Editing a nanobody against a bacterial S4 domain protein

The target was a bacterial RNA-binding S4 domain-containing protein, possibly just one domain of it.

Target sequence: MRQTETRECWVDALPVTLQQFLKLADIVSSGGEAKWRIGEGEVRVNGAVELRRSRKLQAGDQVAVDGIAHVLLVSIGAAPEGVEDEPLDD

The site combined strand residues Trp10 and Val11, the adjoining loop at Asp12 and Ala13, a helix bearing Gln20, Lys23 and Leu24, nearby Asp26, and a stretch running from Ser75 into an acidic tail. The binder was a nanobody of 126 residues, numbered sequentially along its chain rather than by an antibody convention.

Starting binder: QVQLQESGGGLVQAGGSLRLSCAASGGFSRLKSMAWFRQAPGKAREFAAGIIIALGTTDYEDSVKGRFTISRDNAKNTMYLQMNSLKPEDTAVYYCAAVRIALLNLRFDESRVDYWGKGTQVTVSS

Structure prediction before any mutation:
């Protein structure tokens, strides 16, 4: 079984919908792209294909796209240290 | 590390306008939320306007609603604050603030801020 890379997406509150999550995690650049990819069955939540872009996610849910898992985490404070070192420029 | 550089401050007459800019640089650009805070003379630094970068969602402190507009450049890494109908009570040092997590409760206090700019002075004369 391939080892799947897991990335963290931190927010301070819920609810977060699947469509919002794809944008927050930088998986898509627009709501239209999110709608398209979800509708095509490209997105899995906790291992199962999810077609509802309005699905409300829970803390700890894993969203997988293109073999990369992204976990939704909820923080009561500053972002954890690992987030600080990612060298991407938006 | 992330560096935030404000510009656009200055002296303006009441009723006037200014546009502040905040450029983010330094190779660490996974910023999820940004905001403008301001500190008036003798007062605490307070939230003025905020944006969730990926969602485009904005919110404002009540005293600036309808007069201030926060926005982000399409080229990214630059945030703006358009300030119209300025009043003497808007006189403050304005700070760019950035946060590495998405703050869905946009009116956040400064304890949530990961990176601060040095500030730019805005002075509104009567």
């Amino acid at each position: 079984m391939r080892q799947t890379e897991t990335r963290e997406c931190w927010v301070d509150a819920l609810p977060v919908t699947l469509q919002q999550f794809l944008k927050l995690a930088d998986i898509v650049s627009s709501g239209g792209e999110a709608k398209w990819r979800i509708g095509e069955g490209e997105v899995r939540v906790n291992g199962a294909v999810e077609l509802r872009r309005s699905r409300k996610l829970q803390a700890g849910d894993q969203v997988a796209v293109d073999g990369i898992a992204h976990v939704l985490l909820v923080s009561i404070g500053a972002a954890p240290e690992g987030v600080e070192d990612e060298p991407l420029d938006d | 590390q992330v560096q935030l550089q404000e510009s656009g401050g200055g002296l303006v007459q009441a009723g006037g306008s200014l546009r502040l800019s905040c450029a983010a640089s330094g190779g660490f650009s996974r910023l999820k939320s940004m905001a403008w805070f301001r500190q008036a003379p003798g007062k605490a630094r307070e939230f003025a306007a905020g944006i969730i970068i990926a969602l485009g969602t904005t919110d404002y402190e009540d005293s600036v609603k309808g007069r201030f507009t926060i926005s982000r450049d399409n080229a990214k890494n630059t945030m703006y604050l358009q300030m119209n109908s300025l009043k003497p009570e808007d006189t403050a040092v304005y700070y760019c603030a950035a946060v590495r997590i998405a703050l869905l409760n946009l009116r956040f206090d400064e304890s949530r801020v990961d990176y601060w700019g040095k500030g730019t002075q805005v002075t509104v004369s009567s």

Structures and binding changes alike were computed, not measured, and reflect how a model rated each variant's interface. Each step was made on the best design so far, called the reference.

Step 1 changed binder Leu55 to Asp in CDR2 and Ile101 to Leu in CDR3, which greatly lowered predicted affinity relative to the starting reference. Leu55 had rested on target Gln20, Lys23 and Leu24, and Ile101 on target Trp10 and Ala79. The variant could not be placed reliably. A charge against the helix could have been costly, as could the altered branching at 101, but the pair could not be separated.

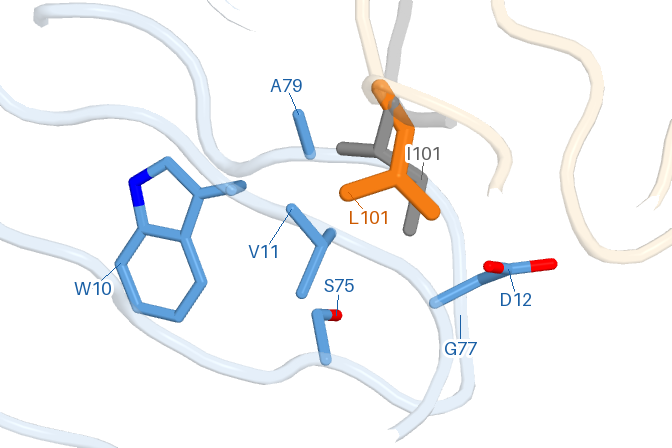
Binder Ile101 to Leu near target Trp10, Asp12 and Ala79, with the old side chain gray, the new one orange and target residues blue. Only one of the repeated predictions is pictured each time, with dashes for its possible hydrogen bonds; the text follows the consensus of the predictions, so the two can differ.

Step 2 applied Leu103 to Phe in CDR3, and binding was predicted to weaken. The leucine had lain against target Asp12, whereas the phenylalanine variant had no dependable position. A rigid ring may have fitted this loop less well than the smaller, more adaptable leucine.

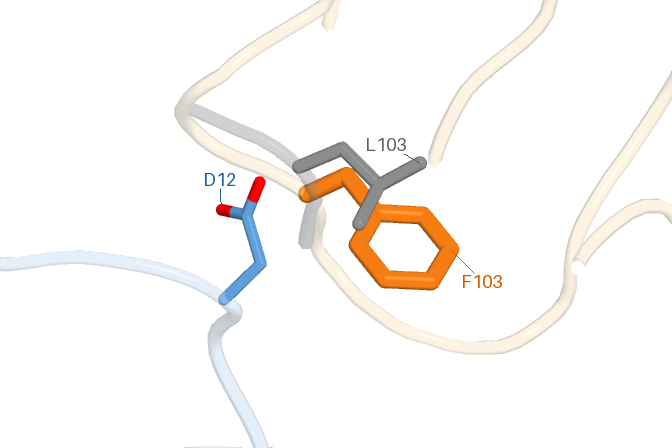
Binder Leu103 to Phe beside target Asp12.

With Leu55 to Gly in step 3, modelled binding went down sharply, and the arrangement of the complex became uncertain. Glycine removed the side chain that had covered target Gln20, Lys23 and Leu24, and also loosened the backbone. This edit stood alone, suggesting that the nonpolar contact with the helix mattered.

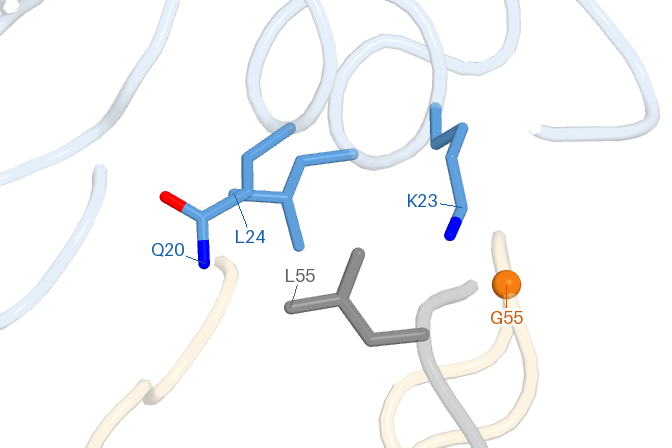
Binder Leu55 to Gly beside target Gln20, Lys23 and Leu24.

Step 4 combined Asn105 to Tyr with Tyr115 to Trp, both in CDR3, and the computed effect was detrimental. Binder Asn105 had made a backbone hydrogen bond to target Asp12, while Tyr115 had no consistent contact. No trustworthy complex emerged. Crowding near Asp12 was plausible, though either ring could have been responsible.

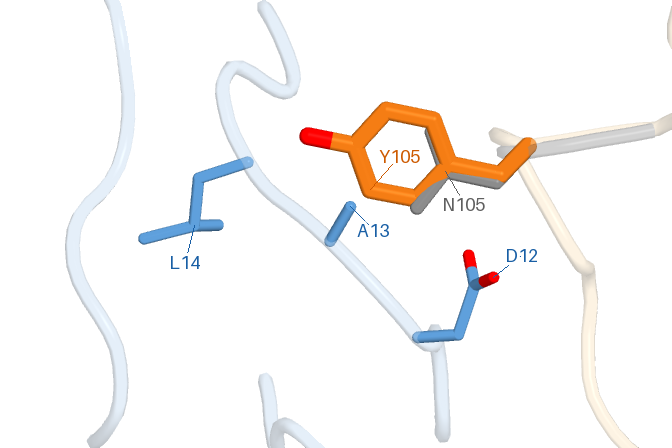
Binder Asn105 to Tyr near target Asp12, Ala13 and Leu14, with the variant laid onto the earlier pose.

Step 5 introduced Leu55 to Arg and Leu103 to Phe, giving a steep decline in expected binding and no reliable placement. The leucines had met the target helix and Asp12, respectively. The decline exceeded that of Phe103 alone, implicating Arg55, whose positive charge would have sat near target Lys23. With aspartate, glycine and arginine all faring badly, position 55 seemed to need nonpolar bulk.

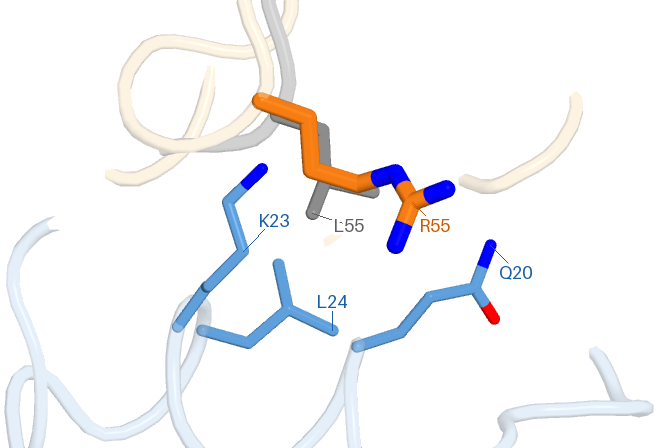
Binder Leu55 to Arg near target Gln20, Lys23 and Leu24, with the variant laid onto the earlier pose.

Step 6 changed Phe108 to Tyr in CDR3, and the predicted interaction benefited. Neither residue held a lasting contact with the target, so contacts did not explain the gain. The added hydroxyl may have influenced the binder's own loop. This variant became the reference.

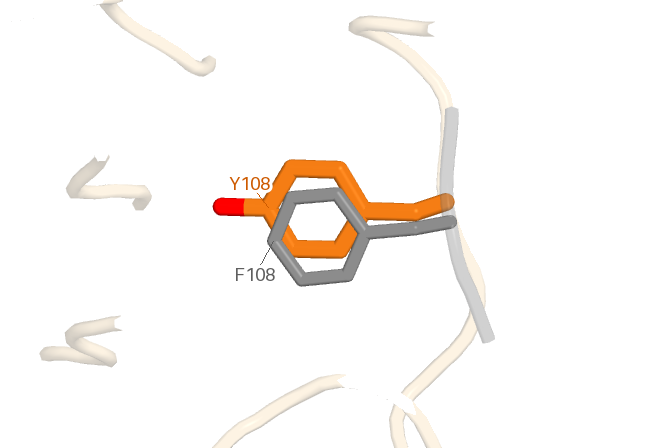
Binder Phe108 to Tyr, with no target residue close enough to be drawn.

Against that reference, step 7, Lys32 to His in CDR1 with Asp114 to Trp in CDR3, greatly lowered predicted affinity. Binder Lys32 had formed a salt bridge with target Asp26, and Asp114 had only grazed target Ala79. The variant's position was unresolved. Histidine, shorter and mostly neutral, would replace that salt bridge poorly, but the bulky tryptophan might also have interfered.

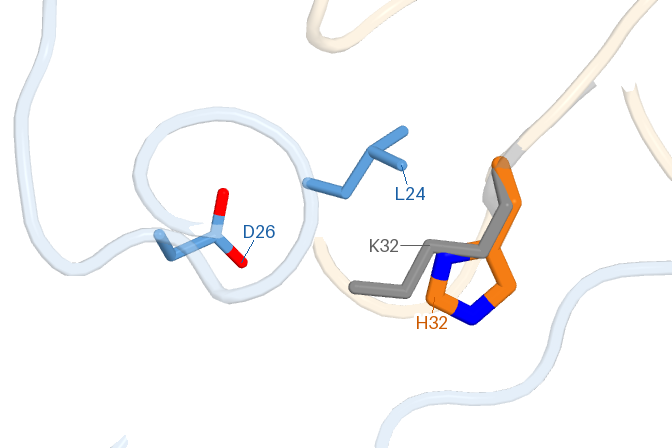
Binder Lys32 to His near target Leu24 and Asp26, with the variant laid onto the earlier pose.

When step 8 applied Phe28 to Leu in CDR1 and Asn105 to Asp, binding was expected to weaken. Position 28 lost a faint contact with target Glu84. Binder Asn105 had hydrogen bonded to target Asp12, and Asp105 did so through the backbone. Placing a carboxylate beside another probably brought repulsion, although the loss of Phe28 may have contributed.

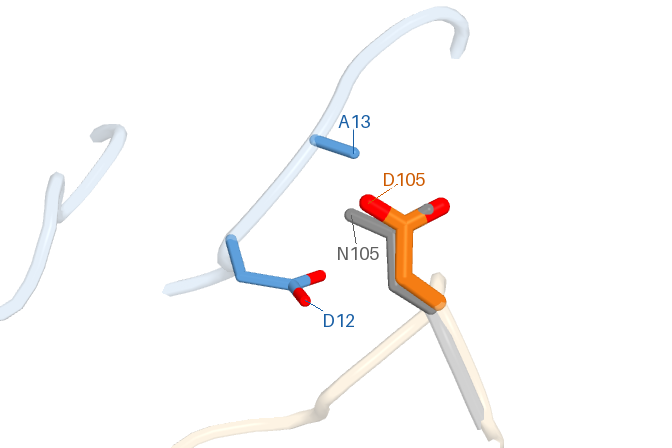
Binder Asn105 to Asp beside target Asp12 and Ala13.

With Asn105 to Phe alone in step 9, computed binding went down steeply. The asparagine's hydrogen bond to target Asp12 gave way to a complex that could not be modelled with confidence. Phenylalanine is large and has no polar side-chain group, so this result, consistent with the tyrosine variant, suggested that the spot was ill suited to a ring.

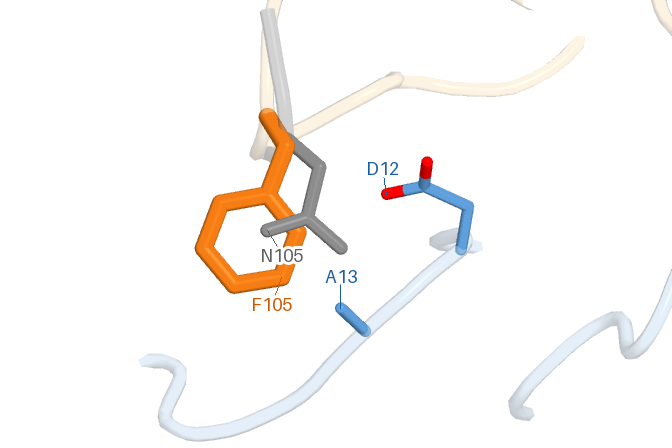
Binder Asn105 to Phe beside target Asp12 and Ala13.

In step 10, the predicted effect of Leu104 to Tyr in CDR3 was strongly detrimental. The leucine had touched target Ala13 and made a backbone hydrogen bond to Asp12. The variant had no credible placement. Tyrosine retains the same backbone groups, so its larger side chain probably prevented the loop from seating.

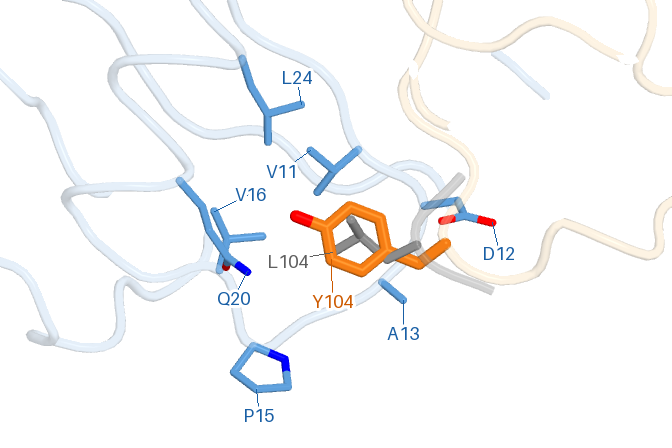
Binder Leu104 to Tyr among target Val11, Asp12, Ala13, Val16 and Leu24.

Step 11 introduced Ile101 to Leu by itself, giving a decline in modelled binding. The isoleucine had contacted target Trp10 and Pro80. Leucine kept Trp10 but exchanged Pro80 for Asp12, while binder Arg30 picked up target Glu84. Since the two side chains are equal in size, shape was the likely difference: isoleucine branches next to the backbone, which favors an extended conformation.

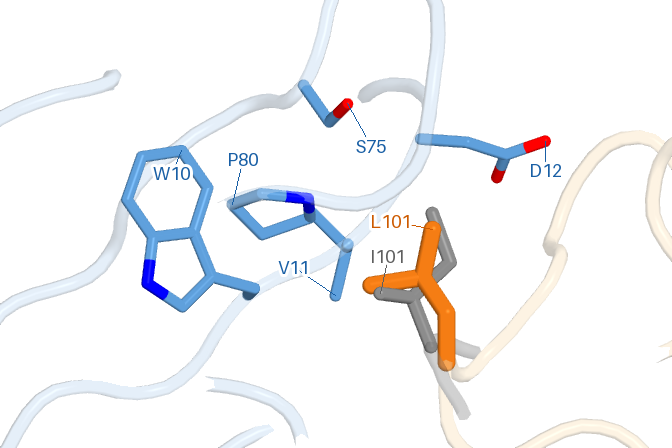
Binder Ile101 to Leu near target Trp10, Asp12 and Pro80.

Step 12 changed Arg112 to Tyr in CDR3, and the predicted interaction suffered. Arginine had hydrogen bonded to the backbone of target Gly77, whereas tyrosine merely leaned on that residue. The bond from binder Asn105 to target Asp12 disappeared too. A long, positive hydrogen-bond donor apparently suited this region better than a ring.

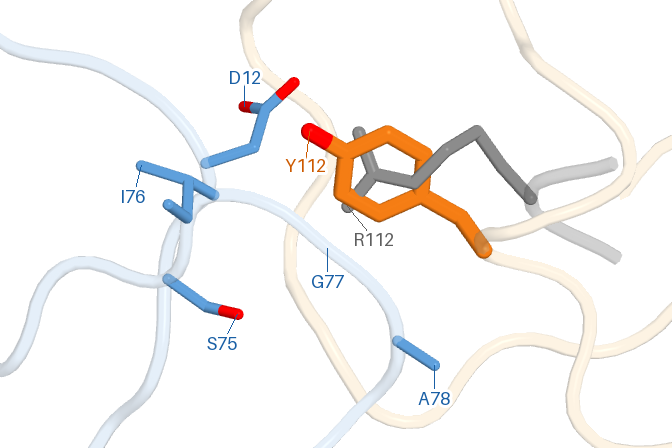
Binder Arg112 to Tyr near target Asp12, Ile76 and Gly77.

Step 13, Ala102 to Ile in CDR3, lowered predicted affinity relative to the reference. Like the alanine, Ile102 paired its backbone with those of target Trp10 and Asp12, and it added contacts with Val11 and Leu24. However, binder Leu55 lost touch with target Gln20. The larger side chain may have gained local packing at the expense of the fit against the helix.

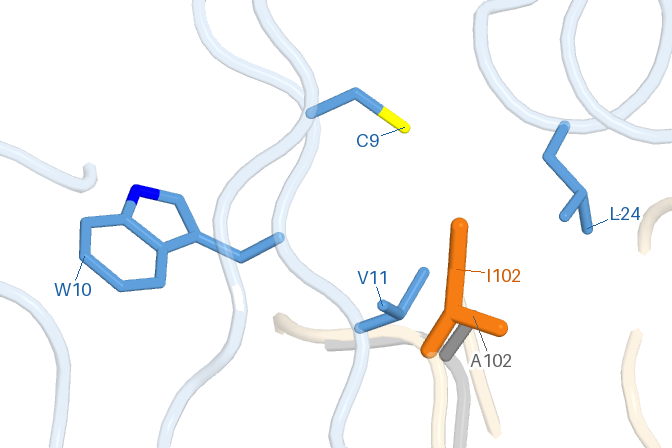
Binder Ala102 to Ile near target Trp10, Val11 and Leu24.

When step 14 applied Arg30 to Lys in CDR1 and Ala102 to Pro, binding was expected to persist about unchanged, and the reference was kept. Binder Arg30 had brushed target Asp26, while Lys30 lay against Asp85. Proline, which lacks an amide hydrogen, gave up the backbone bonds to target Trp10 and Asp12 and nestled against Val11 and Leu24. Its compact ring, or the lysine, may have compensated, so those bonds did not appear indispensable.

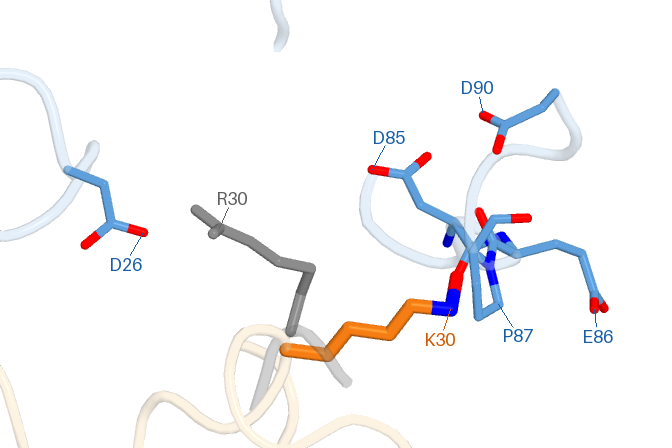
Binder Arg30 to Lys near target Asp26, Asp85 and Glu86.

With Ile52 to Val in CDR2 and Asn105 to Ser in step 15, predicted binding went up. Position 52 remained in marginal contact with target Leu24. Where Asn105 had hydrogen bonded to target Asp12, Ser105 engaged it through both backbone and side chain, and the binder shifted on the target. A small, neutral donor plausibly suited this aspartate better than a ring or an acid, though the valine could have shared the credit. Both edits entered the reference.

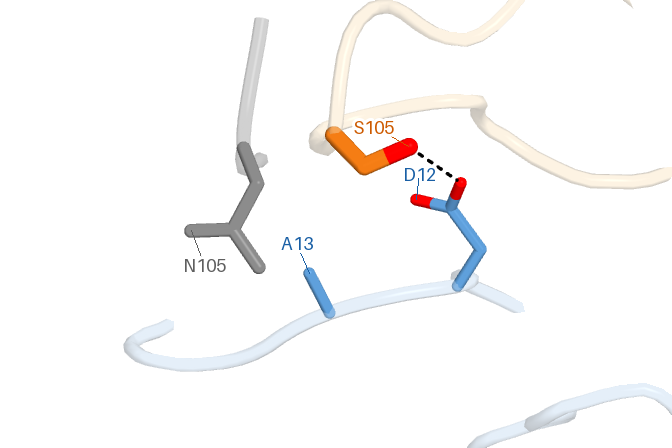
Binder Asn105 to Ser beside target Asp12 and Ala13.

Step 16 paired Arg112 to Asn with Asp114 to Tyr, and the computed effect was severely detrimental. In the shifted reference, binder Arg112 only skimmed target Asp12 and Asp114 had no stable contact. The variant could not be positioned reliably. Those sparse contacts explained little, but removing a positive charge near Asp12 or adding a ring at 114 each echoed an earlier loss.

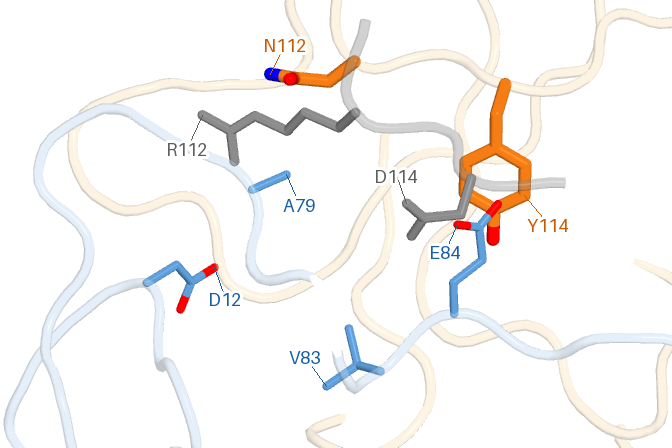
Binder Arg112 to Asn and Asp114 to Tyr, with target Asp12, Ala79, Val83 and Glu84.

Step 17 introduced Val99 to Ile and Asp109 to Glu in CDR3, giving an improvement in predicted binding. Neither position held on to the target before or after, yet the binder shifted again. Each edit added a methylene group without changing chemical character, perhaps adjusting how the loop was presented. Their contributions were not separable, and both were carried into the reference.

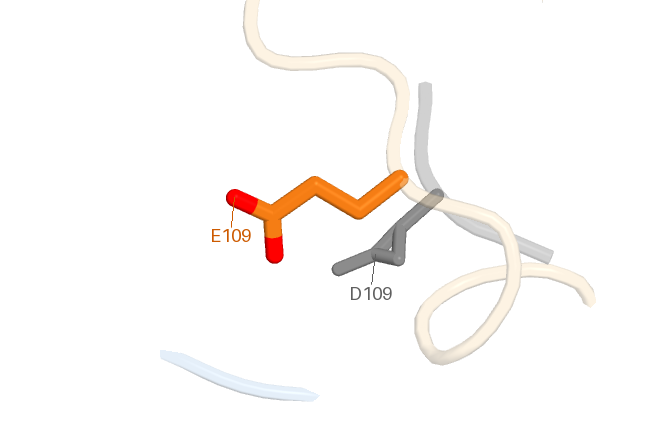
Binder Asp109 to Glu, with no target residue close enough to be drawn.

Step 18 changed Ser111 to Phe in CDR3, and the modelled interaction was essentially unaffected. Serine had just reached target Ala78, and phenylalanine settled against Gly77. This edge of the site seemed to have room for a ring without rewarding it. The reference stayed as it was.

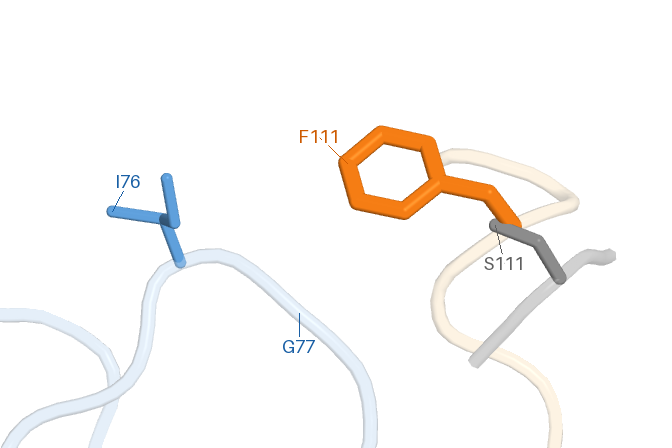
Binder Ser111 to Phe beside target Ile76 and Gly77.

Step 19, Arg30 to Ser with Ile101 to Thr, kept predicted affinity near baseline and was not adopted. Position 30 lost its contact with target Asp85. Binder Thr101 retained target Trp10, Val11 and Asp12 but gave up Ala78 and Ala79. Threonine branches next to the backbone as isoleucine does, which could explain why it was tolerated here when leucine had not been on an earlier reference.

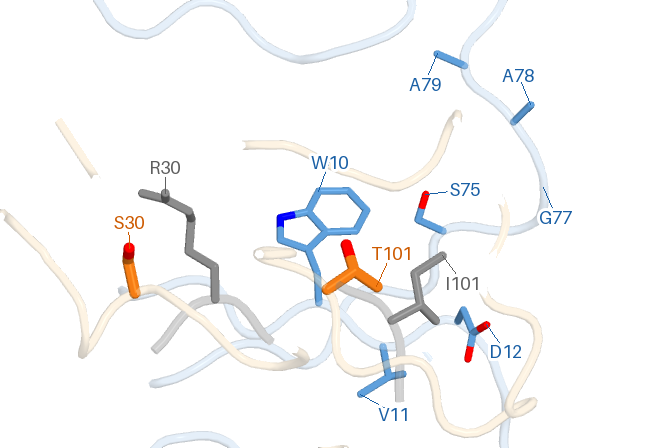
Binder Ile101 to Thr and Arg30 to Ser, with target Trp10, Val11, Asp12, Ala78 and Ala79.

The best design overall came from step 17 and carried Ile52 to Val, Val99 to Ile, Asn105 to Ser, Phe108 to Tyr and Asp109 to Glu. It had a confidently modelled interface and was predicted to bind far better than the start.

Final binder: QVQLQESGGGLVQAGGSLRLSCAASGGFSRLKSMAWFRQAPGKAREFAAGIVIALGTTDYEDSVKGRFTISRDNAKNTMYLQMNSLKPEDTAVYYCAAIRIALLSLRYEESRVDYWGKGTQVTVSS

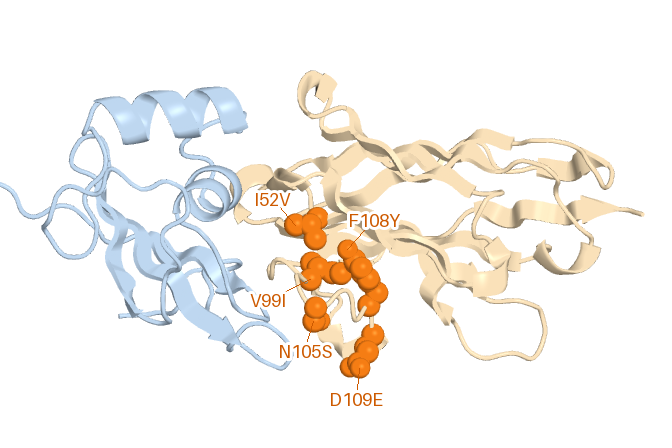
The whole final complex, with the target pale blue, the binder pale orange and the side chains that differ from the start as orange spheres.

The predictions favored a binder whose CDR3 ran along target Trp10, Val11 and Asp12. That meant a side chain branched near the backbone at 101, a compact residue at 102, leucines at 103 and 104, and a small, neutral hydrogen-bond donor at 105. They also favored binder Arg112, which ended in a salt bridge with target Asp12 and a hydrogen bond to the Ile76 backbone. At the target helix, binder Ala54 and Leu55 supplied nonpolar packing, and Lys32 bonded to the Leu24 backbone.

The predictions argued against aromatic rings at binder positions 103 to 105 and 112, leucine at 101, isoleucine at 102, and glycine or a charge at 55. An acid at 105, histidine at 32 and rings at 114 were also suspect, though only tried in pairs. Positions 30 and 111 appeared tolerant, and conservative edits in CDR3 away from the target accompanied predicted gains that direct contacts did not explain.